# Mutational analysis of a nanobody designed against HesB

The target was the Fe-S cluster assembly protein HesB.

Target sequence: MLTLTENASTIIKTITGSGEESETSGLRISSETSDSPDLSVAAAGGPEPSDQVIEEGGARVFLEENAAVTLDDKVLDAQVDSSGAVQFTLIQQAS

Starting nanobody, numbered sequentially along the chain: EVKLVESGGGLVQPGGSLRLSCAASGFGDRIMSMAWYRQTPGKQRDLVADINRDGRTFYGDSVKGRFTISRDNTKNTVYLQMNSLKPEDTAVYYCTAWESIPSLPLTLTFSWGQGTQVTVSS

All structures and binding effects described here were predicted by computation, and none was measured experimentally.

## 1. Arg53→Asp

Arg53, in CDR2 of the nanobody, formed a salt bridge with target Asp38. Reversing its charge was predicted to be strongly advantageous, and this variant became the working design. Asp53 hydrogen-bonded to target Ser40, as did binder Asn52, which also packed against target Ala42. Binder Arg30 gained a bond to the backbone of target Leu39, while binder Leu47 left target Ala43. The shorter side chain probably let CDR1 and CDR2 settle against this stretch of HesB.

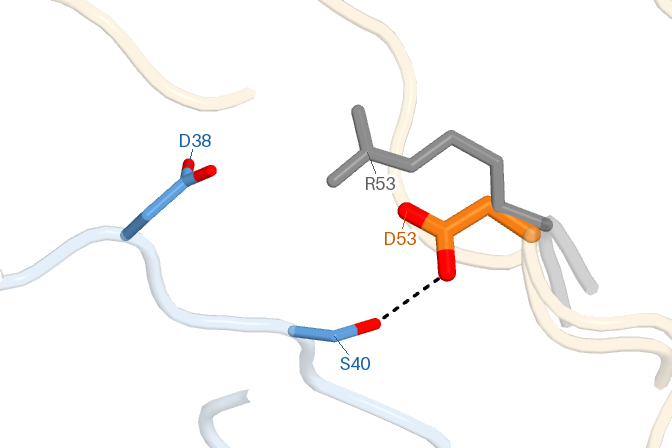
Arg53→Asp beside target Asp38 and Ser40, with the old side chain in gray, the new one in orange and target residues in blue. Each close-up shows one of several predicted models, with close polar atoms joined by dashes; the text counts only contacts that most of the models share.

## 2. Leu106→Trp

In CDR3, Leu106 lay against target Leu90, and their backbones shared a hydrogen bond. Tryptophan was predicted to be advantageous and was carried forward. It kept both interactions and also reached target Pro37, Thr70 and Lys74, although binder Pro105 and Thr109 lost their contacts with target Thr89 and Gln87, respectively. In this setting, the broad indole ring may have fitted the surface better than leucine.

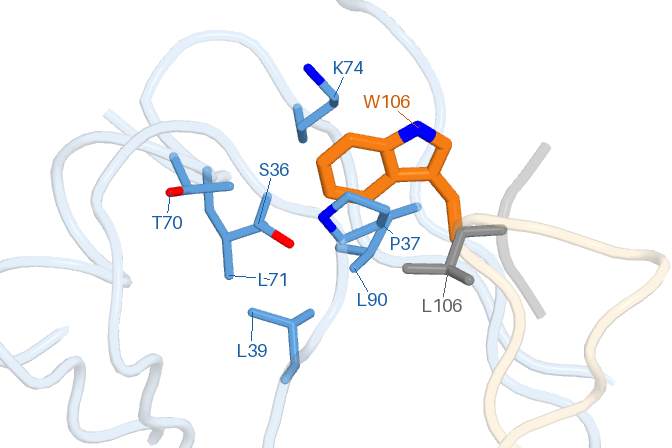
Leu106→Trp among target residues including Pro37, Thr70, Lys74 and Leu90.

## 3. Trp98→Ile and Trp106→Tyr

Two CDR3 tryptophans were replaced together. Trp98 had rested on a hydrophobic patch formed by target Ile15, Leu27, Val41 and Phe88, and Trp106 on target Pro37, Thr70, Lys74 and Leu90. The pair was predicted to be severely damaging and was discarded. The complex could not be modelled reliably, so there were no new contacts to interpret, and this variant alone could not apportion the loss.

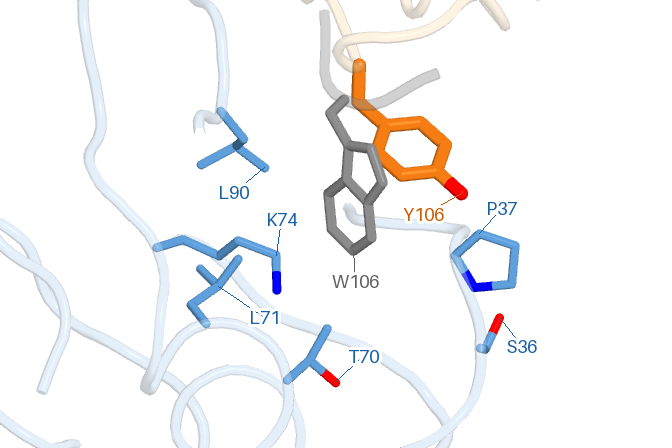
Trp106→Tyr, one of the two mutations, near target Pro37, Thr70, Lys74 and Leu90.

## 4. Arg30→Lys

Arg30 of CDR1 made a salt bridge with target Asp38 and a hydrogen bond to the backbone of target Leu39. Lysine was predicted to be damaging, so arginine stayed. Lys30 preserved only the salt bridge. This suggested that the branched guanidinium group offered something beyond positive charge, though not necessarily that particular hydrogen bond.

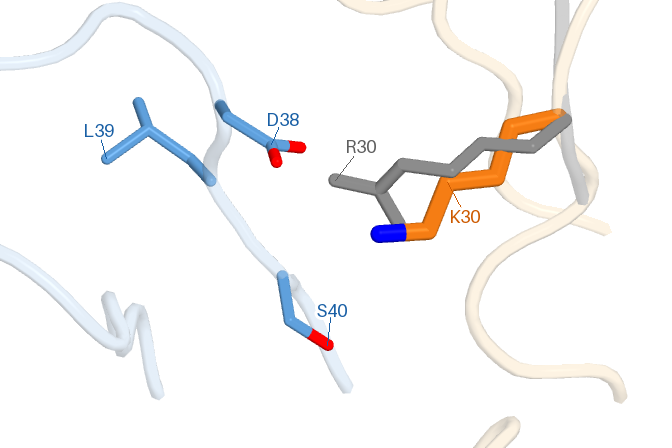
Arg30→Lys alongside target Asp38, Leu39 and Ser40.

## 5. Asn52→Asp

Asn52 in CDR2 hydrogen-bonded to target Ser40 and packed against target Ala42. Its acidic counterpart was predicted to be tolerated, with no clear change, and the working design was left alone. Asp52 lost the bond and only grazed Ala42, implying that the asparagine's contacts contributed little.

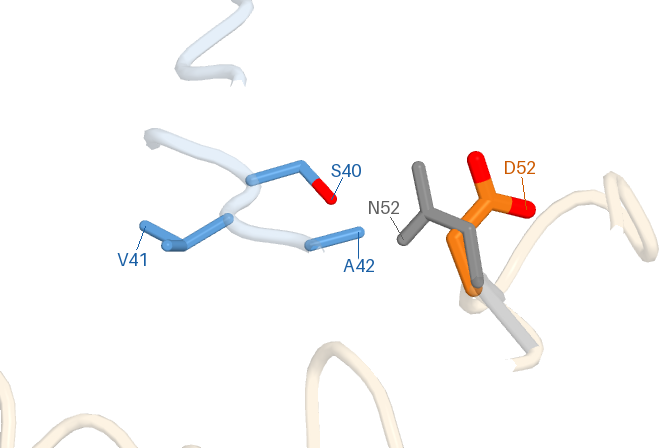
Asn52→Asp next to target Ser40, Val41 and Ala42.

## 6. Met32→Leu and Trp106→Asn

Met32 of CDR1 lay over target Ser40 and Val41, while Trp106 covered the site around target Leu90. Replacing both was predicted to be damaging, and neither mutation was kept. Leu32 merely brushed target Leu39 and Val41, Asn106 retained only the backbone bond to Leu90, and binder Arg30 lost its bond to Leu39. Packing thinned at both positions, but the penalty could not be assigned to either.

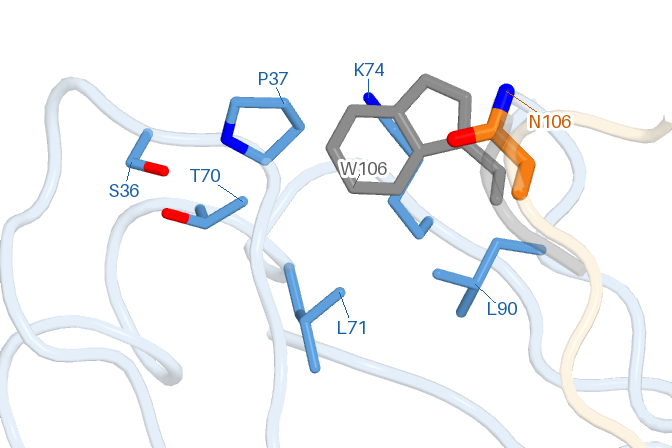
Trp106→Asn with nearby target residues, including Pro37, Thr70, Lys74 and Leu90.

## 7. Leu108→Pro

The backbone of CDR3 residue Leu108 was hydrogen-bonded to that of target Phe88. Proline was predicted to be tolerated but offered no gain and was not adopted. Pro108 kept the bond and packed against Phe88. Binder Trp106 exchanged target Pro37 and Thr70 for Ile29, Leu39 and Val41, and binder Asp53 lost its bond to target Ser40. Because proline has no amide hydrogen, the pairing at position 108 presumably needed only the carbonyl.

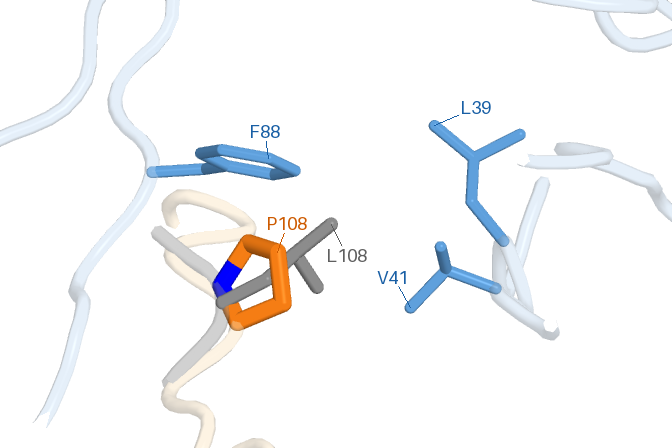
Leu108→Pro near target Leu39, Val41 and Phe88.

## 8. Phe58→Lys and Thr109→Ile

Phe58 in CDR2 rested against target Glu21, Ala44 and Gly45, whereas Thr109 in CDR3 only skimmed target Ala85, Val86 and Gln87. The double mutation was predicted to be damaging and was dropped. Lys58 contacted Ala44 alone, Ile109 remained peripheral, and binder Asn52 lost its contacts. Removal of the flat aromatic ring was a plausible cause, although it was not isolated.

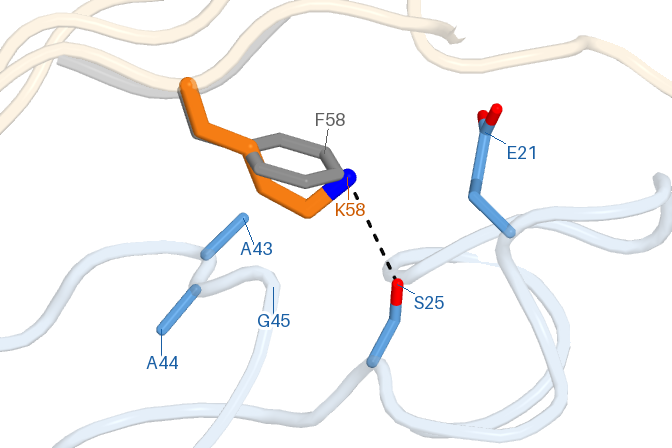
Phe58→Lys beside target residues including Glu21, Ala44 and Gly45.

## 9. Trp98→Gln

This variant altered only Trp98, which contacted target Ile15, Leu27, Val41 and Phe88. Glutamine was predicted to be severely damaging, and tryptophan was retained. No dependable binding arrangement emerged. A smaller, polar side chain probably could not cover this hydrophobic patch, a reading consistent with variant 3.

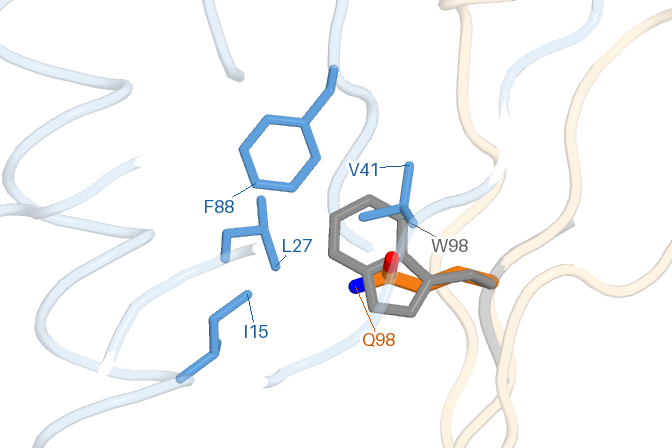
Trp98→Gln, superimposed on the working design's pose, with target Ile15, Leu27, Val41 and Phe88.

## 10. Trp106→Tyr

Tyrosine was next introduced alone in place of Trp106, whose ring spanned target Pro37, Thr70, Lys74 and Leu90. The prediction was strongly damaging, and the variant was set aside. Tyr106 kept just the packing and backbone bond with Leu90. Aromatic character was apparently not enough to reproduce the fit of the indole, and this mutation may have contributed to the outcome of variant 3.

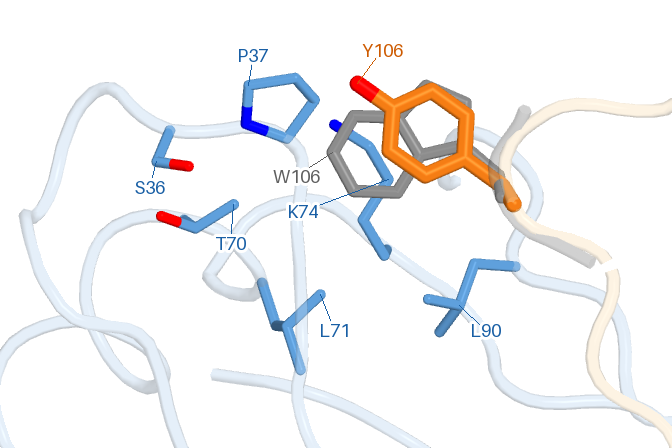
Trp106→Tyr among target residues including Pro37, Thr70, Lys74 and Leu90.

## 11. Asn52→Ala and Glu99→Tyr

Asn52 touched target Ser40 and Ala42, while Glu99 of CDR3 had no persistent partner on HesB. Together the mutations were predicted to be advantageous, and both entered the working design. Ala52 made only glancing contact with Ala42, and Tyr99 made no lasting contact. Elsewhere, binder Arg30 packed against target Asp38, and binder Thr109 regained its hydrogen bond and packing with target Gln87. Contacts at the mutated sites did not explain the gain, which may have been indirect and could be credited only to the pair.

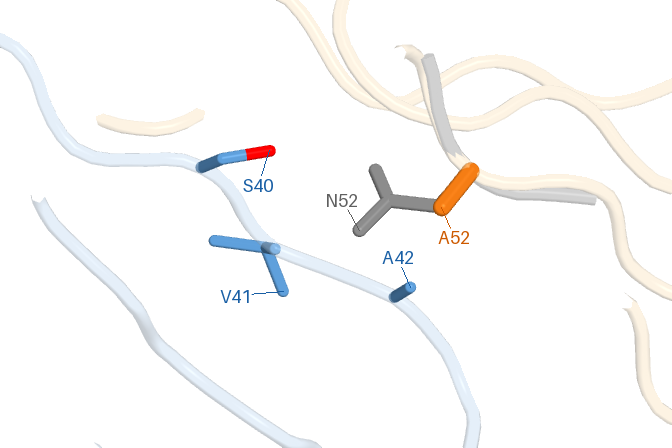
Asn52→Ala alongside target Ser40, Val41 and Ala42.

## 12. Phe58→Pro

In the updated working design, Phe58 lay on target Ala44 and Gly45. Proline here was predicted to be highly damaging and was rejected. Pro58 scarcely reached target Ala43 and Gly45. Binder Pro105 left target Pro37, and binder Glu1 approached the like-charged target Asp81, although binder Leu108 gained contact with target Val41. Proline probably removed useful packing and may also have distorted the nanobody's backbone.

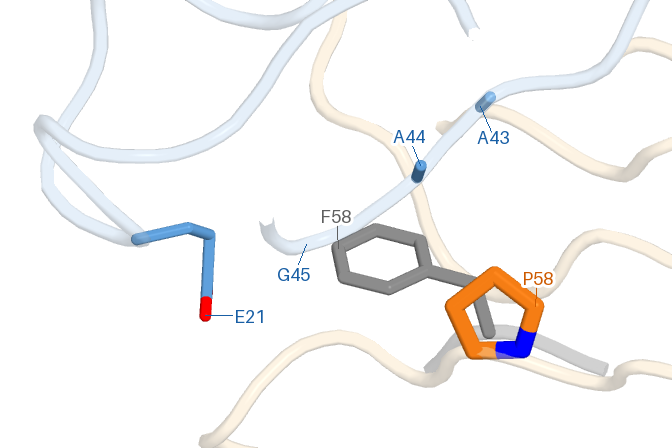
Phe58→Pro near target Glu21, Ala43, Ala44 and Gly45.

## 13. Thr107→Ile

Thr107 of CDR3 made only light contact with target Gln87, Phe88 and Thr89. Isoleucine was predicted to be tolerated, without a benefit, and was not carried forward. Ile107 packed against Gln87 while binder Thr109 lost its hold on the same residue, so one interaction may simply have replaced another.

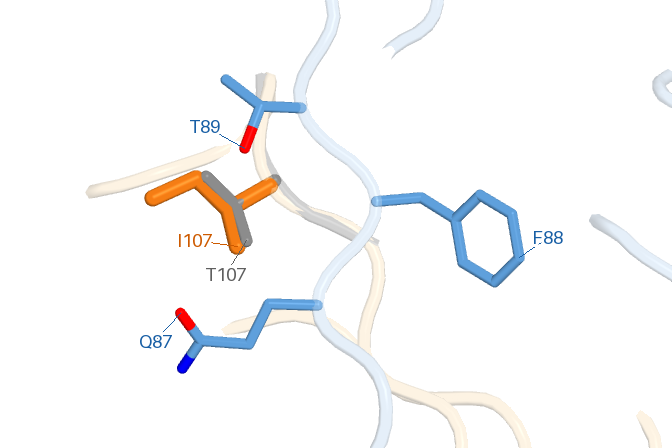
Thr107→Ile beside target Gln87, Phe88 and Thr89.

## 14. Trp106→Asn and Thr109→Ile

Trp106 still covered target Pro37, Thr70, Lys74 and Leu90, and Thr109 was hydrogen-bonded to target Gln87. The combination was predicted to be tolerated, with little net effect, and the working design stood. Asn106 kept only the backbone bond to Leu90, Ile109 touched the target faintly, and binder Pro105 left Pro37. The contacts did not explain why these losses cost so little. Given variant 10, the preference at position 106 was evidently not a simple matter of size.

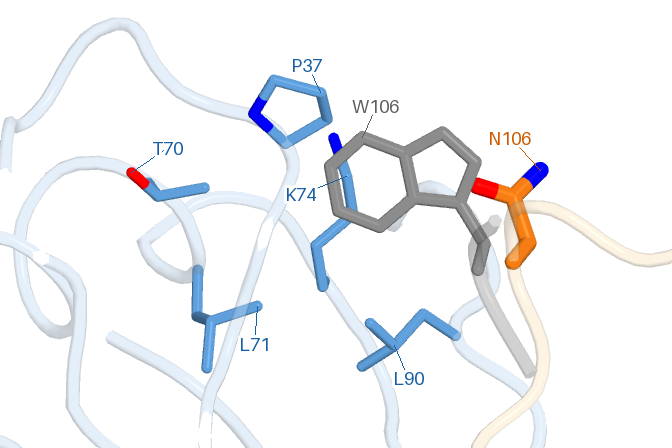
Trp106→Asn with target Pro37, Thr70, Leu71, Lys74 and Leu90.

## 15. Trp106→Gly and Phe110→Tyr

Both CDR3 residues combined packing with a backbone hydrogen bond, Trp106 at target Leu90 and Phe110 at target Val86. This variant was predicted to be severely damaging and was not kept. Tyr110 preserved its interactions and added target Ile15, which binder Trp98 lost. Gly106 gave up both its packing and the backbone bond, and binder Arg30 and Pro105 also lost packing. Glycine may have loosened the loop, or tyrosine may have disturbed Trp98; the two could not be separated.

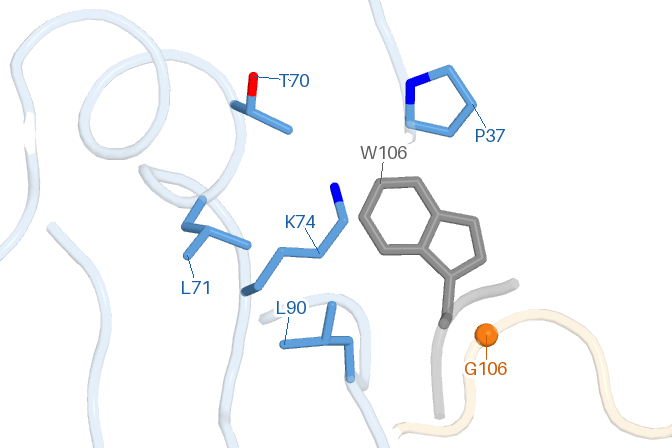
Trp106→Gly near target Pro37, Thr70, Leu71, Lys74 and Leu90.

## 16. Arg30→Gln and Phe58→Trp

Arg30 engaged target Asp38 and the backbone of target Leu39, and Phe58 covered target Ala44 and Gly45. Changing both was predicted to be damaging, so the existing residues remained. Trp58 kept the same partners, whereas Gln30 had no stable contact. New packing by binder Met32 and Leu108 did not compensate. A cost from losing arginine would agree with variant 4, but an effect of the bulkier ring could not be excluded.

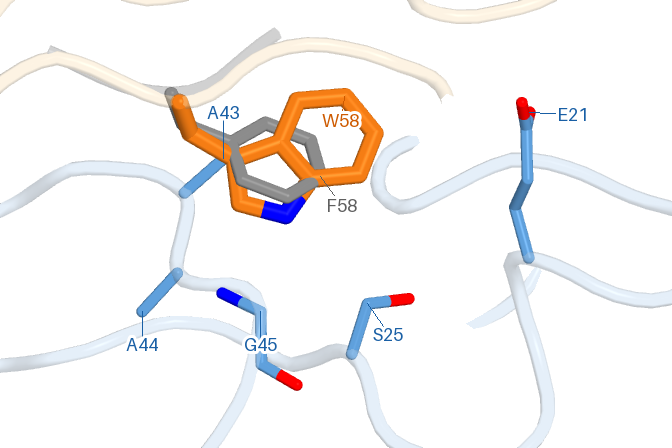
Phe58→Trp among target residues including Glu21, Ala44 and Gly45.

## 17. Ser33→Gly and Asp50→Ala

Ser33 of CDR1 hydrogen-bonded to the backbone of target Val41 and packed against target Ala42. Asp50 of CDR2 lay against target Ala43 and bonded to its backbone. Shortening both was predicted to be strongly damaging, and the variant was discarded. Both bonds disappeared, as did that between binder Asp53 and target Ser40, although binder Met32 gained a backbone bond to Val41. One or both polar side chains probably helped to hold the target strand in register.

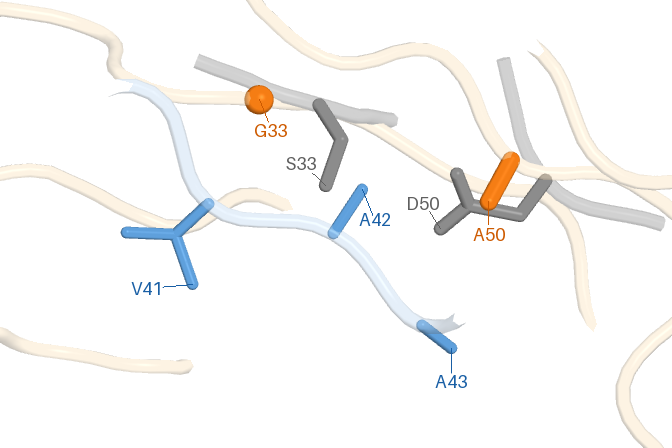
Ser33→Gly and Asp50→Ala along target Val41, Ala42 and Ala43.

## 18. Met32→Leu and Asp53→Glu

Met32 contacted target Ser40 and Val41, and Asp53 hydrogen-bonded to the same serine. These mutations were predicted to be tolerated, leaving binding about level, and were not adopted. Leu32 still packed against Ser40 and Glu53 kept the bond, suggesting that either acid could serve. Binder Trp106 and Leu108 gained packing with target Leu39 and Val41, respectively, perhaps offsetting the loss of binder Arg30's contacts and binder Thr109's hydrogen bond.

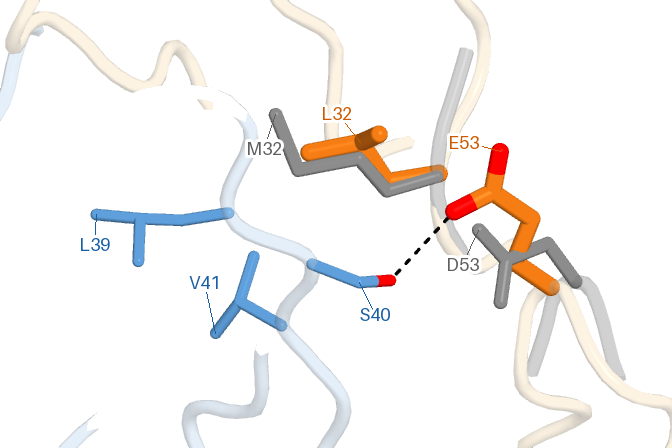
Met32→Leu and Asp53→Glu beside target Leu39, Ser40 and Val41.

## The final design and the preferences of HesB

The best design was variant 11, which carried Asn52→Ala, Arg53→Asp, Glu99→Tyr and Leu106→Trp and was predicted to bind far better than the starting nanobody.

Final sequence: EVKLVESGGGLVQPGGSLRLSCAASGFGDRIMSMAWYRQTPGKQRDLVADIADDGRTFYGDSVKGRFTISRDNTKNTVYLQMNSLKPEDTAVYYCTAWYSIPSLPWTLTFSWGQGTQVTVSS

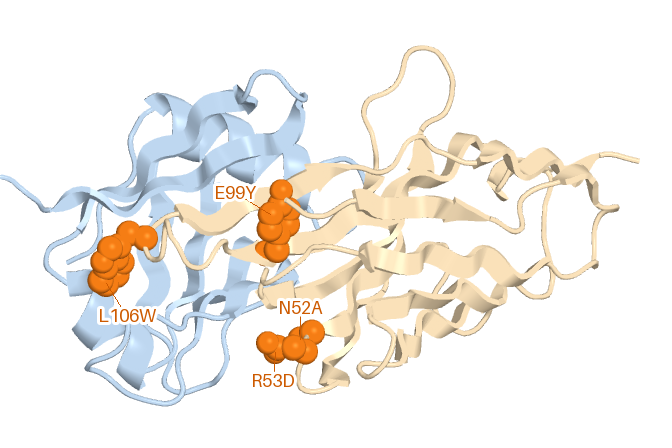
The whole final complex, with HesB in pale blue, the nanobody in pale orange and the side chains that differ from the start as orange spheres.

The predictions favored a CDR3 that placed Trp98 on the hydrophobic patch of target Ile15, Leu27, Val41 and Phe88, and paired the backbones of binder residues 106, 108 and 110 with target Leu90, Phe88 and Val86. At position 106, tryptophan was preferred to leucine and especially to tyrosine, although asparagine was tolerated in one of two combinations.

Along the target segment from Asp38 to Gly45, the predictions favored binder Arg30, the hydrogen-bonding pair Ser33 and Asp50, an acid in place of arginine at 53, and a phenyl ring at 58. Ala52 and Tyr99 were favored jointly, for reasons that remained unclear, while positions 107 and 108 accepted isoleucine and proline, respectively.

The changes to avoid, on these predictions, were replacing Trp98 with a smaller residue, putting tyrosine at 106, proline at 58 or lysine at 30, and removing the polar groups at 33 and 50 together.